# Mutating a nanobody against a bacterial HEPN domain-containing protein

Target, a bacterial HEPN domain-containing protein: MTNNAIIIGSLSMDLKRVALGYHRGSENMARRFAQEAIKRKEEIKISEVKPYLKKFIKSLPKMLSQEDKQKLAEDALTYSVIFQNYTTTQFPQD

Starting nanobody, numbered sequentially: QVQLQESGGGLVQPGGSLRLSCAASGFTSGIDVMSWVRQAPGEGREWVSSISHRRRTRYYADSVKGRFTIARDNVKNTLYLLMDSLKSDDTAVYYCARYDFETQPFSWGQGTQVTVSS

All structures and effects on binding described here were computed, not measured.

## 1. Phe101 to Leu

Changing Phe101 to Leu in the binder's CDR3 was predicted to improve binding, and this mutant became the running best. The ring had rested on the target's helical Ala19, Leu20 and Leu77. Leucine kept those contacts and also reached target His23, so a branched aliphatic side chain may have fitted this largely nonpolar patch better. Elsewhere, binder Thr57 gained a hydrogen bond to target Asp75, and binder Glu102 a salt bridge to target Arg24.

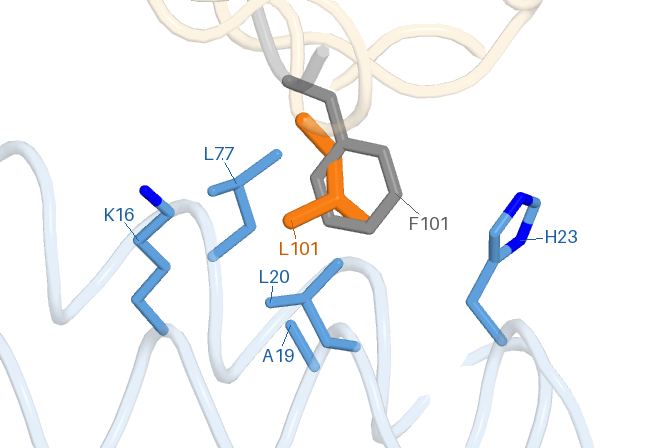
Phe101 to Leu, with the old side chain in gray, the new one in orange and target Lys16, Ala19, Leu20, His23 and Leu77 in blue. Throughout, dashed lines are the polar contacts of just the one model drawn; only those that persist from model to model count as bonds in the text.

## 2. Thr57 to Tyr and Leu101 to Ala

With Thr57 to Tyr in CDR2 and Leu101 to Ala in CDR3, predicted affinity was lower, and neither was kept. Tyrosine lay against target Lys71 and Glu74 but gave up the hydrogen bond to Asp75, while binder Arg56 lost its salt bridge to target Asp68. The short alanine still met target Leu20 and Leu77 but no longer Ala19 or His23. Either mutation could have been responsible.

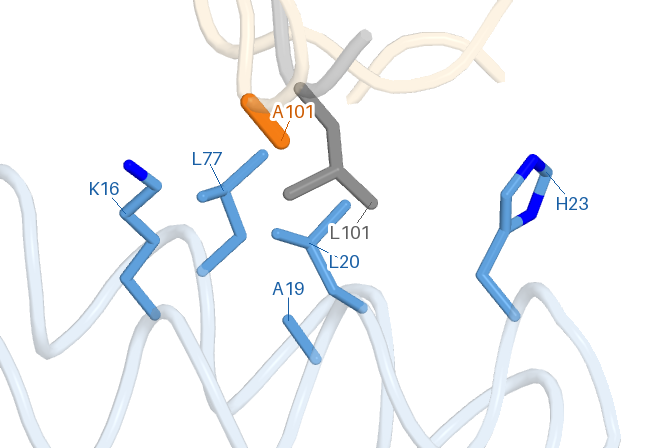
Leu101 to Ala, beside target Ala19, Leu20, His23 and Leu77.

## 3. Tyr59 to Trp and Phe106 to Trp

The mutant combining Tyr59 to Trp in CDR2 with Phe106 to Trp in CDR3 was predicted to bind better and became the running best. Trp59 covered the same target residues as the tyrosine: Phe56, Thr78, Tyr79 and Ile82. Trp106 stayed on target Val81 and Gln84 and added a hydrogen bond to Gln84, which a phenyl ring cannot offer. Broader rings and the new bond were both plausible contributors, but the mutations were not separated.

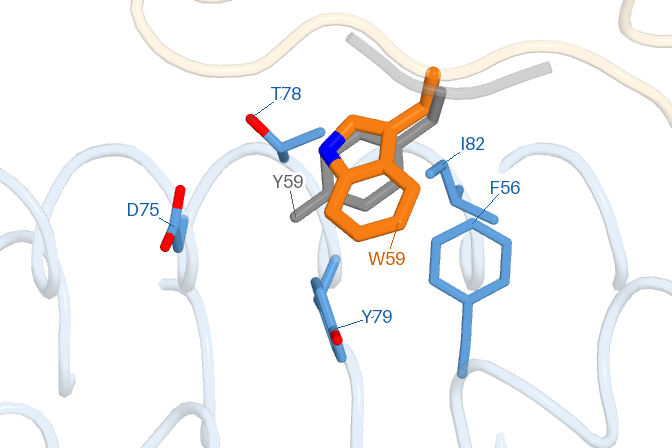
Tyr59 to Trp, with target Phe56, Thr78, Tyr79 and Ile82.

## 4. Thr57 to Ser and Pro105 to Arg

Together, Thr57 to Ser in CDR2 and Pro105 to Arg in CDR3 were predicted to be advantageous, and both joined the running best. In the preceding model, Thr57 had only grazed target Lys71 and Asp75. Serine settled against target Glu74, Asp75 and Thr78, hydrogen bonding to the latter two. Neither residue at 105 made a lasting contact with the target, so the contacts pointed to serine, although this pair alone could not establish that.

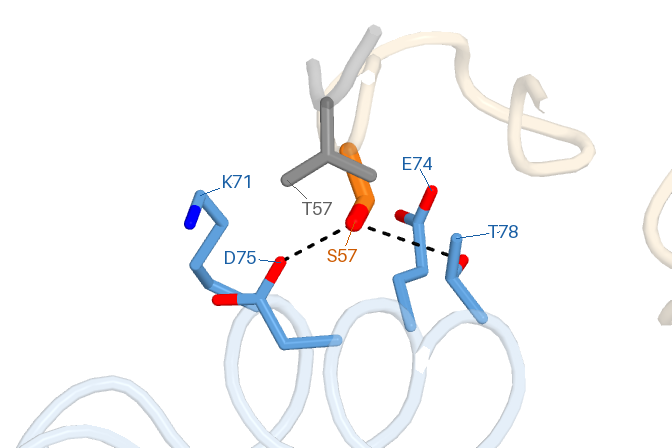
Thr57 to Ser, near target Lys71, Glu74, Asp75 and Thr78.

## 5. Val33 to Thr

Val33 to Thr in CDR1 was predicted to be tolerated, with no clear gain, so valine stayed. The similarly shaped threonine kept the packing against target Leu77, Thr78 and Val81 and added a hydrogen bond to Thr78. Among several nearby shifts, binder Ser52 lost its hydrogen bond to target Glu74, so gains and losses may have cancelled.

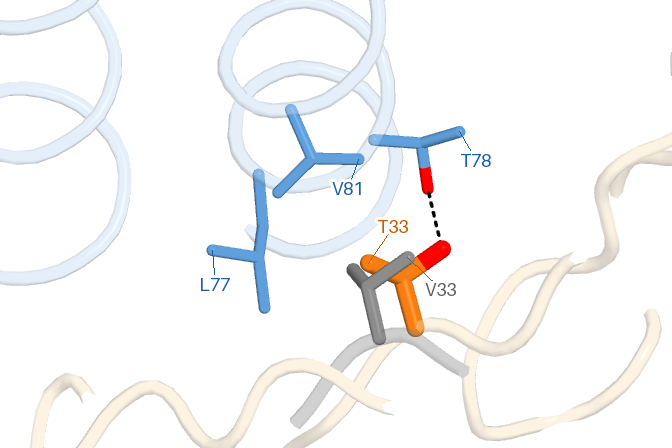
Val33 to Thr, with target Leu77, Thr78 and Val81.

## 6. Ser57 to Thr

Returning Ser57 to Thr in CDR2 was predicted to impair binding severely, and serine was retained. Threonine only brushed target Asp75, losing serine's hydrogen bonds to Asp75 and Thr78, and the salt bridge from binder Arg56 to target Asp68 also went. Because Arg105 remained in the binder, this mutant isolated the value of Ser57. The extra methyl group probably kept the hydroxyl from seating against the helix.

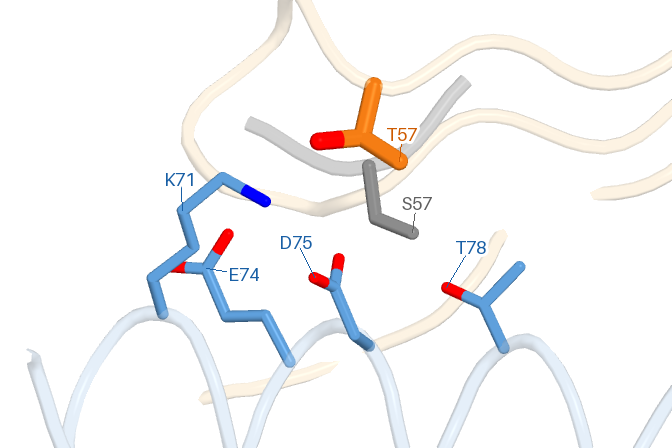
Ser57 to Thr, beside target Lys71, Glu74, Asp75 and Thr78.

## 7. Arg56 to Ile

Predicted affinity was lower after Arg56 to Ile in CDR2, so arginine stayed. Isoleucine preserved the packing against target Lys71 and Glu74 but could not replace the salt bridge to Asp68, in a target loop. Neighbouring binder Ser57 also lost its hydrogen bond to target Thr78. Arginine seemed to contribute its charge as well as its aliphatic stem.

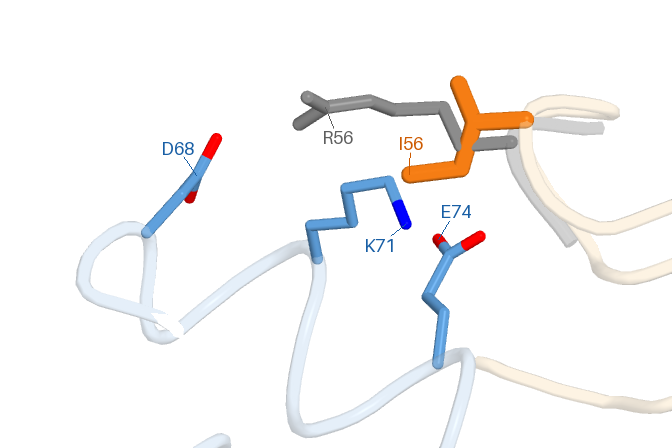
Arg56 to Ile, with target Asp68, Lys71 and Glu74.

## 8. Ser35 to Asn

The CDR1 mutant Ser35 to Asn was predicted to bind far worse and was set aside. Serine had scarcely met target Val81, and asparagine only skimmed Val81 and Asn85, so the direct contacts did not explain the drop. Binder Ser52, Arg56 and Ser57 all lost packing against target Glu74, hinting that the larger residue disturbed CDR2 indirectly.

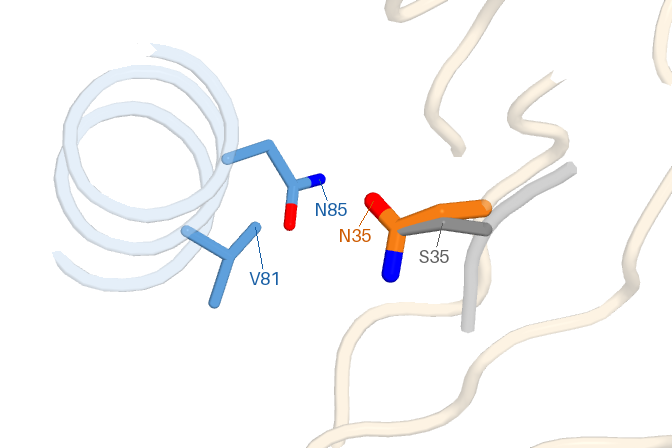
Ser35 to Asn, near target Val81 and Asn85.

## 9. Arg56 to Leu and Trp59 to Tyr

Pairing Arg56 to Leu with Trp59 to Tyr in CDR2 was predicted to be damaging, and the running best stood. Leucine made no stable contact where arginine had engaged target Asp68, Lys71 and Glu74. Binder Arg55 took over the salt bridge, but binder Ser57 lost its hydrogen bond to target Asp75. Tyrosine touched the same residues as tryptophan, although its smaller ring could also have cost something.

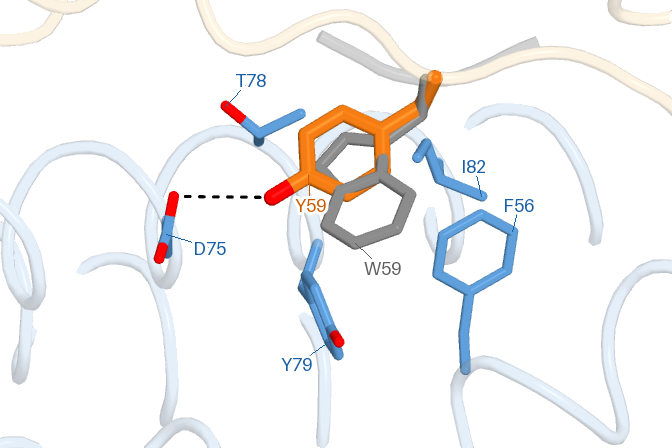
Trp59 to Tyr, with target Phe56, Thr78, Tyr79 and Ile82.

## 10. Ser57 to Lys and Trp106 to Gln

Ser57 to Lys in CDR2, with Trp106 to Gln in CDR3, gave a much lower predicted affinity, and both were dropped. Lysine formed a salt bridge with target Asp75 but sacrificed serine's close fit and brought its positive charge near that of target Lys71. Glutamine hardly reached target Gln84, giving up the indole's hydrogen bond and its packing there and on Val81. Both loops may therefore have shared in the loss.

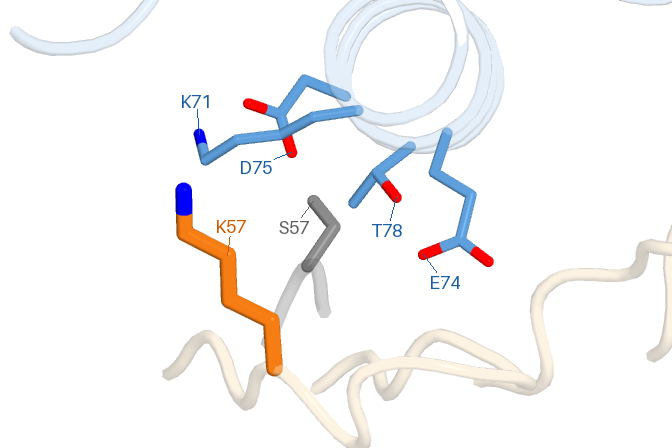
Ser57 to Lys, beside target Lys71, Glu74, Asp75 and Thr78.

## 11. Arg56 to Ser and Ser57 to Gly

The adjacent CDR2 mutations Arg56 to Ser and Ser57 to Gly were predicted to impair binding and were not carried forward. Neither new residue stayed in touch with the target, so the salt bridge to Asp68 and the hydrogen bonds to Asp75 and Thr78 disappeared. Small size alone appeared insufficient at 57, though the loss of arginine clouded that reading.

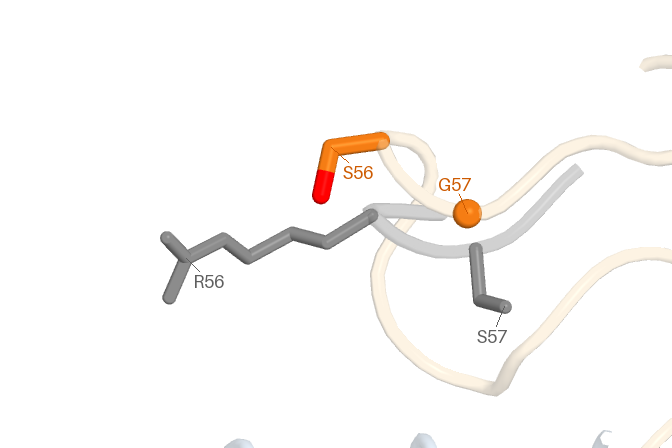
Arg56 to Ser and Ser57 to Gly, with the old binder laid onto the new pose and no target residue near enough to draw.

## 12. Val33 to Trp and Arg56 to Gln

A mutant carrying Val33 to Trp in CDR1 and Arg56 to Gln in CDR2 was predicted to bind far worse, leaving the running best unchanged. Tryptophan kept valine's partners and added a hydrogen bond to target Thr78, while binder Ser57 lost its own bond to that residue. Glutamine touched only target Lys71, with no salt bridge to Asp68. Crowding by the indole may have compounded the loss of charge.

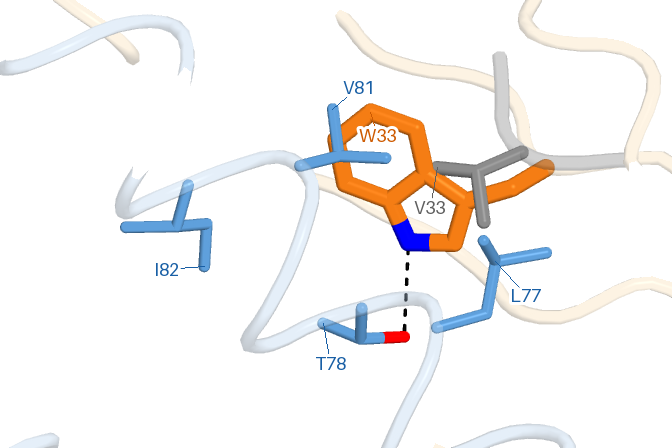
Val33 to Trp, with target Leu77, Thr78, Val81 and Ile82.

## 13. Ser52 to Asp and Ser57 to Asn

Within CDR2, Ser52 to Asp plus Ser57 to Asn was predicted to be very damaging, so both serines stayed. Ser52 had hydrogen bonded to target Glu74, whereas aspartate put a negative charge close to target Asp75. Asparagine made only glancing contact with Asp75. Repulsion from this acidic stretch of helix and the loss of both hydroxyls offered a likely explanation.

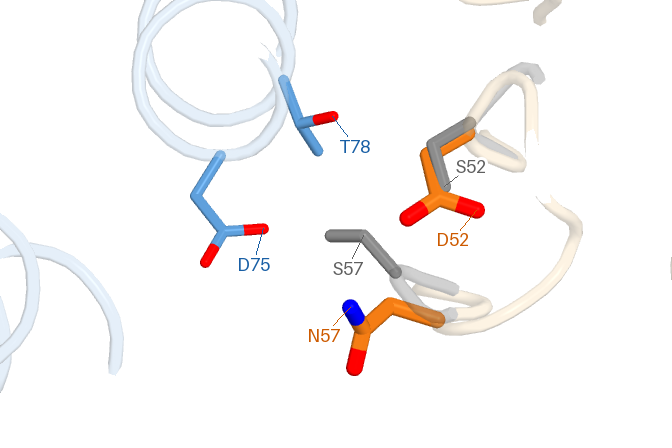
Ser52 to Asp and Ser57 to Asn near target Asp75 and Thr78, with the old binder laid onto the new pose.

## 14. Tyr99 to Glu

Mutating Tyr99 to Glu in CDR3 was predicted to impair binding greatly, and tyrosine was kept. Its ring had lain across target Lys16, Leu77 and Val81. Glutamate made a salt bridge to Lys16 and still met Val81, but lost Leu77. The ion pair probably could not repay the lost aromatic surface and the cost of partly burying a carboxylate.

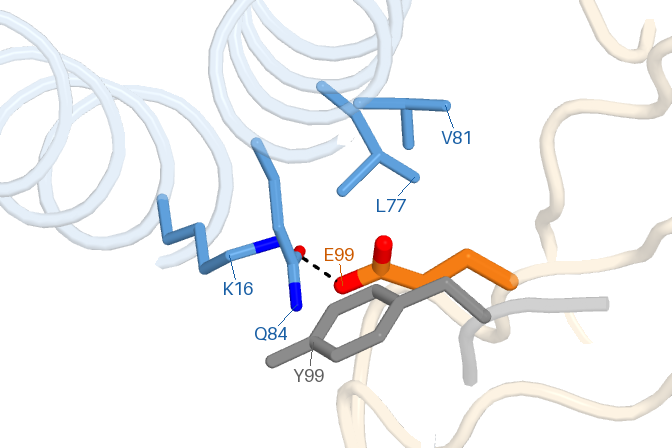
Tyr99 to Glu, beside target Lys16, Leu77, Val81 and Gln84.

## 15. Arg56 to Tyr and Tyr99 to Leu

Predicted affinity was lower with Arg56 to Tyr in CDR2 and Tyr99 to Leu in CDR3, and neither was adopted. Tyr56 leaned on target Lys71 but lost Glu74 and the salt bridge to Asp68. Leu99 held the nonpolar contacts with target Leu77 and Val81 but fell short of Lys16. Each replacement did only part of its predecessor's job, so either might have mattered.

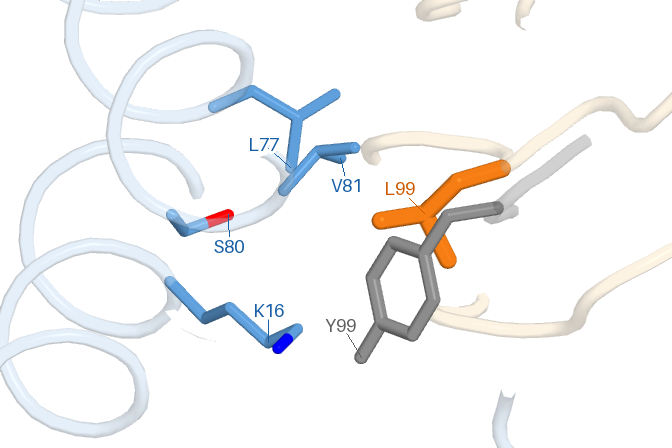
Tyr99 to Leu, with target Lys16, Leu77, Ser80 and Val81.

## 16. Val33 to Leu and Tyr99 to Asp

The combination of Val33 to Leu in CDR1 and Tyr99 to Asp in CDR3 was predicted to bind much worse and was discarded. Leucine kept valine's contacts with target Leu77, Thr78 and Val81. Aspartate behaved like the earlier glutamate, pairing with target Lys16 while losing Leu77. That resemblance made the acid the likelier cause, without excluding a cost from leucine.

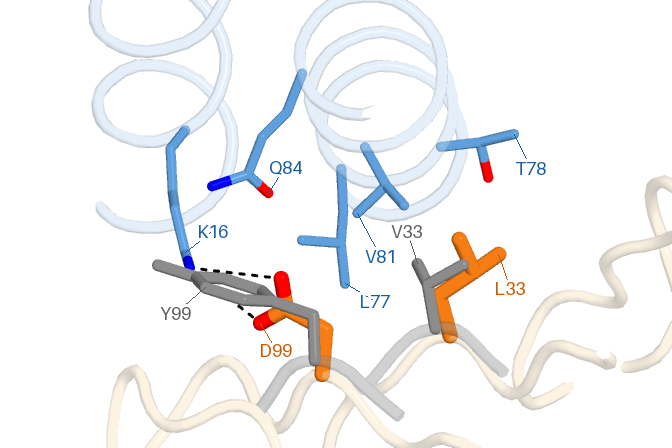
Val33 to Leu and Tyr99 to Asp, near target Lys16, Leu77, Thr78 and Val81.

## 17. Ile31 to Trp

Ile31 to Trp in CDR1 left predicted affinity about the same, so isoleucine remained. Isoleucine had touched only target His23. Tryptophan kept that contact, added a hydrogen bond to it and spread onto target Ala73 and Glu74. The contacts did not explain why this brought no clear benefit.

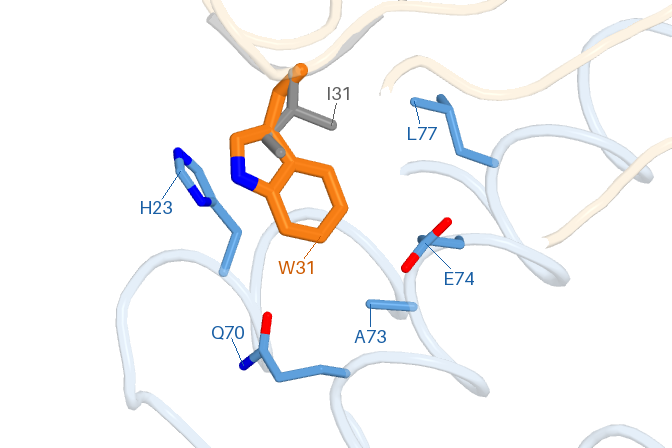
Ile31 to Trp, with target His23, Gln70, Ala73, Glu74 and Leu77.

## The best design and what this target favors

The best design overall was mutant 4, which was predicted to bind far better than the start, with a confidently modelled interface. It carried Thr57 to Ser, Tyr59 to Trp, Phe101 to Leu, Pro105 to Arg and Phe106 to Trp.

Final sequence: QVQLQESGGGLVQPGGSLRLSCAASGFTSGIDVMSWVRQAPGEGREWVSSISHRRRSRWYADSVKGRFTIARDNVKNTLYLLMDSLKSDDTAVYYCARYDLETQRWSWGQGTQVTVSS

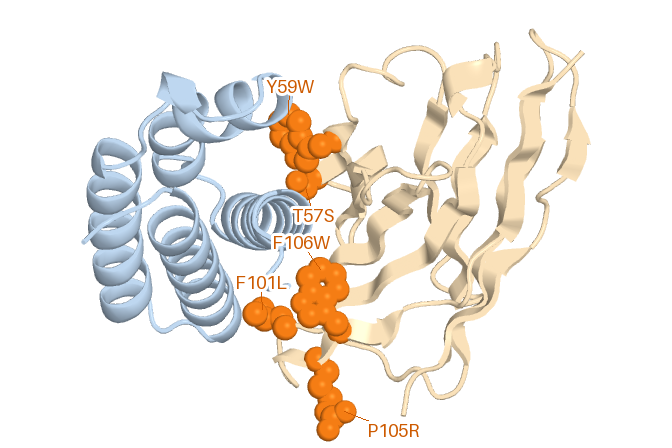
The whole final complex, with the target in pale blue, the binder in pale orange and side chains that differ from the start as orange spheres.

Against the target's polar patch of Asp68, Glu74, Asp75 and Thr78, the predictions favored small hydroxyls and positive charge in CDR2. Binder Ser57 hydrogen bonded to the helix, supported by Ser52 and Arg54, while Arg56 supplied the salt bridge to the loop.

The more nonpolar surface called for aromatic and aliphatic side chains. Binder Trp59 and framework Trp47 covered target Phe56 and Ile82. Binder Val33, Tyr99 and Trp106 gathered around target Val81, and binder Leu101 met target Ala19, Leu20 and Leu77. Framework Tyr60 and Asp62 held target Lys55, though neither was varied. The binder tolerated Trp at 31 and Thr at 33, and Arg105 had no evident role.

The predictions argued most clearly against even an added methyl at binder position 57, asparagine at 35 and an acid at 99, and every mutant that replaced Arg56 was expected to bind worse. An acid at 52, great bulk at 33 and small replacements at 101 or 106 also looked unfavorable, although each appeared only alongside another mutation.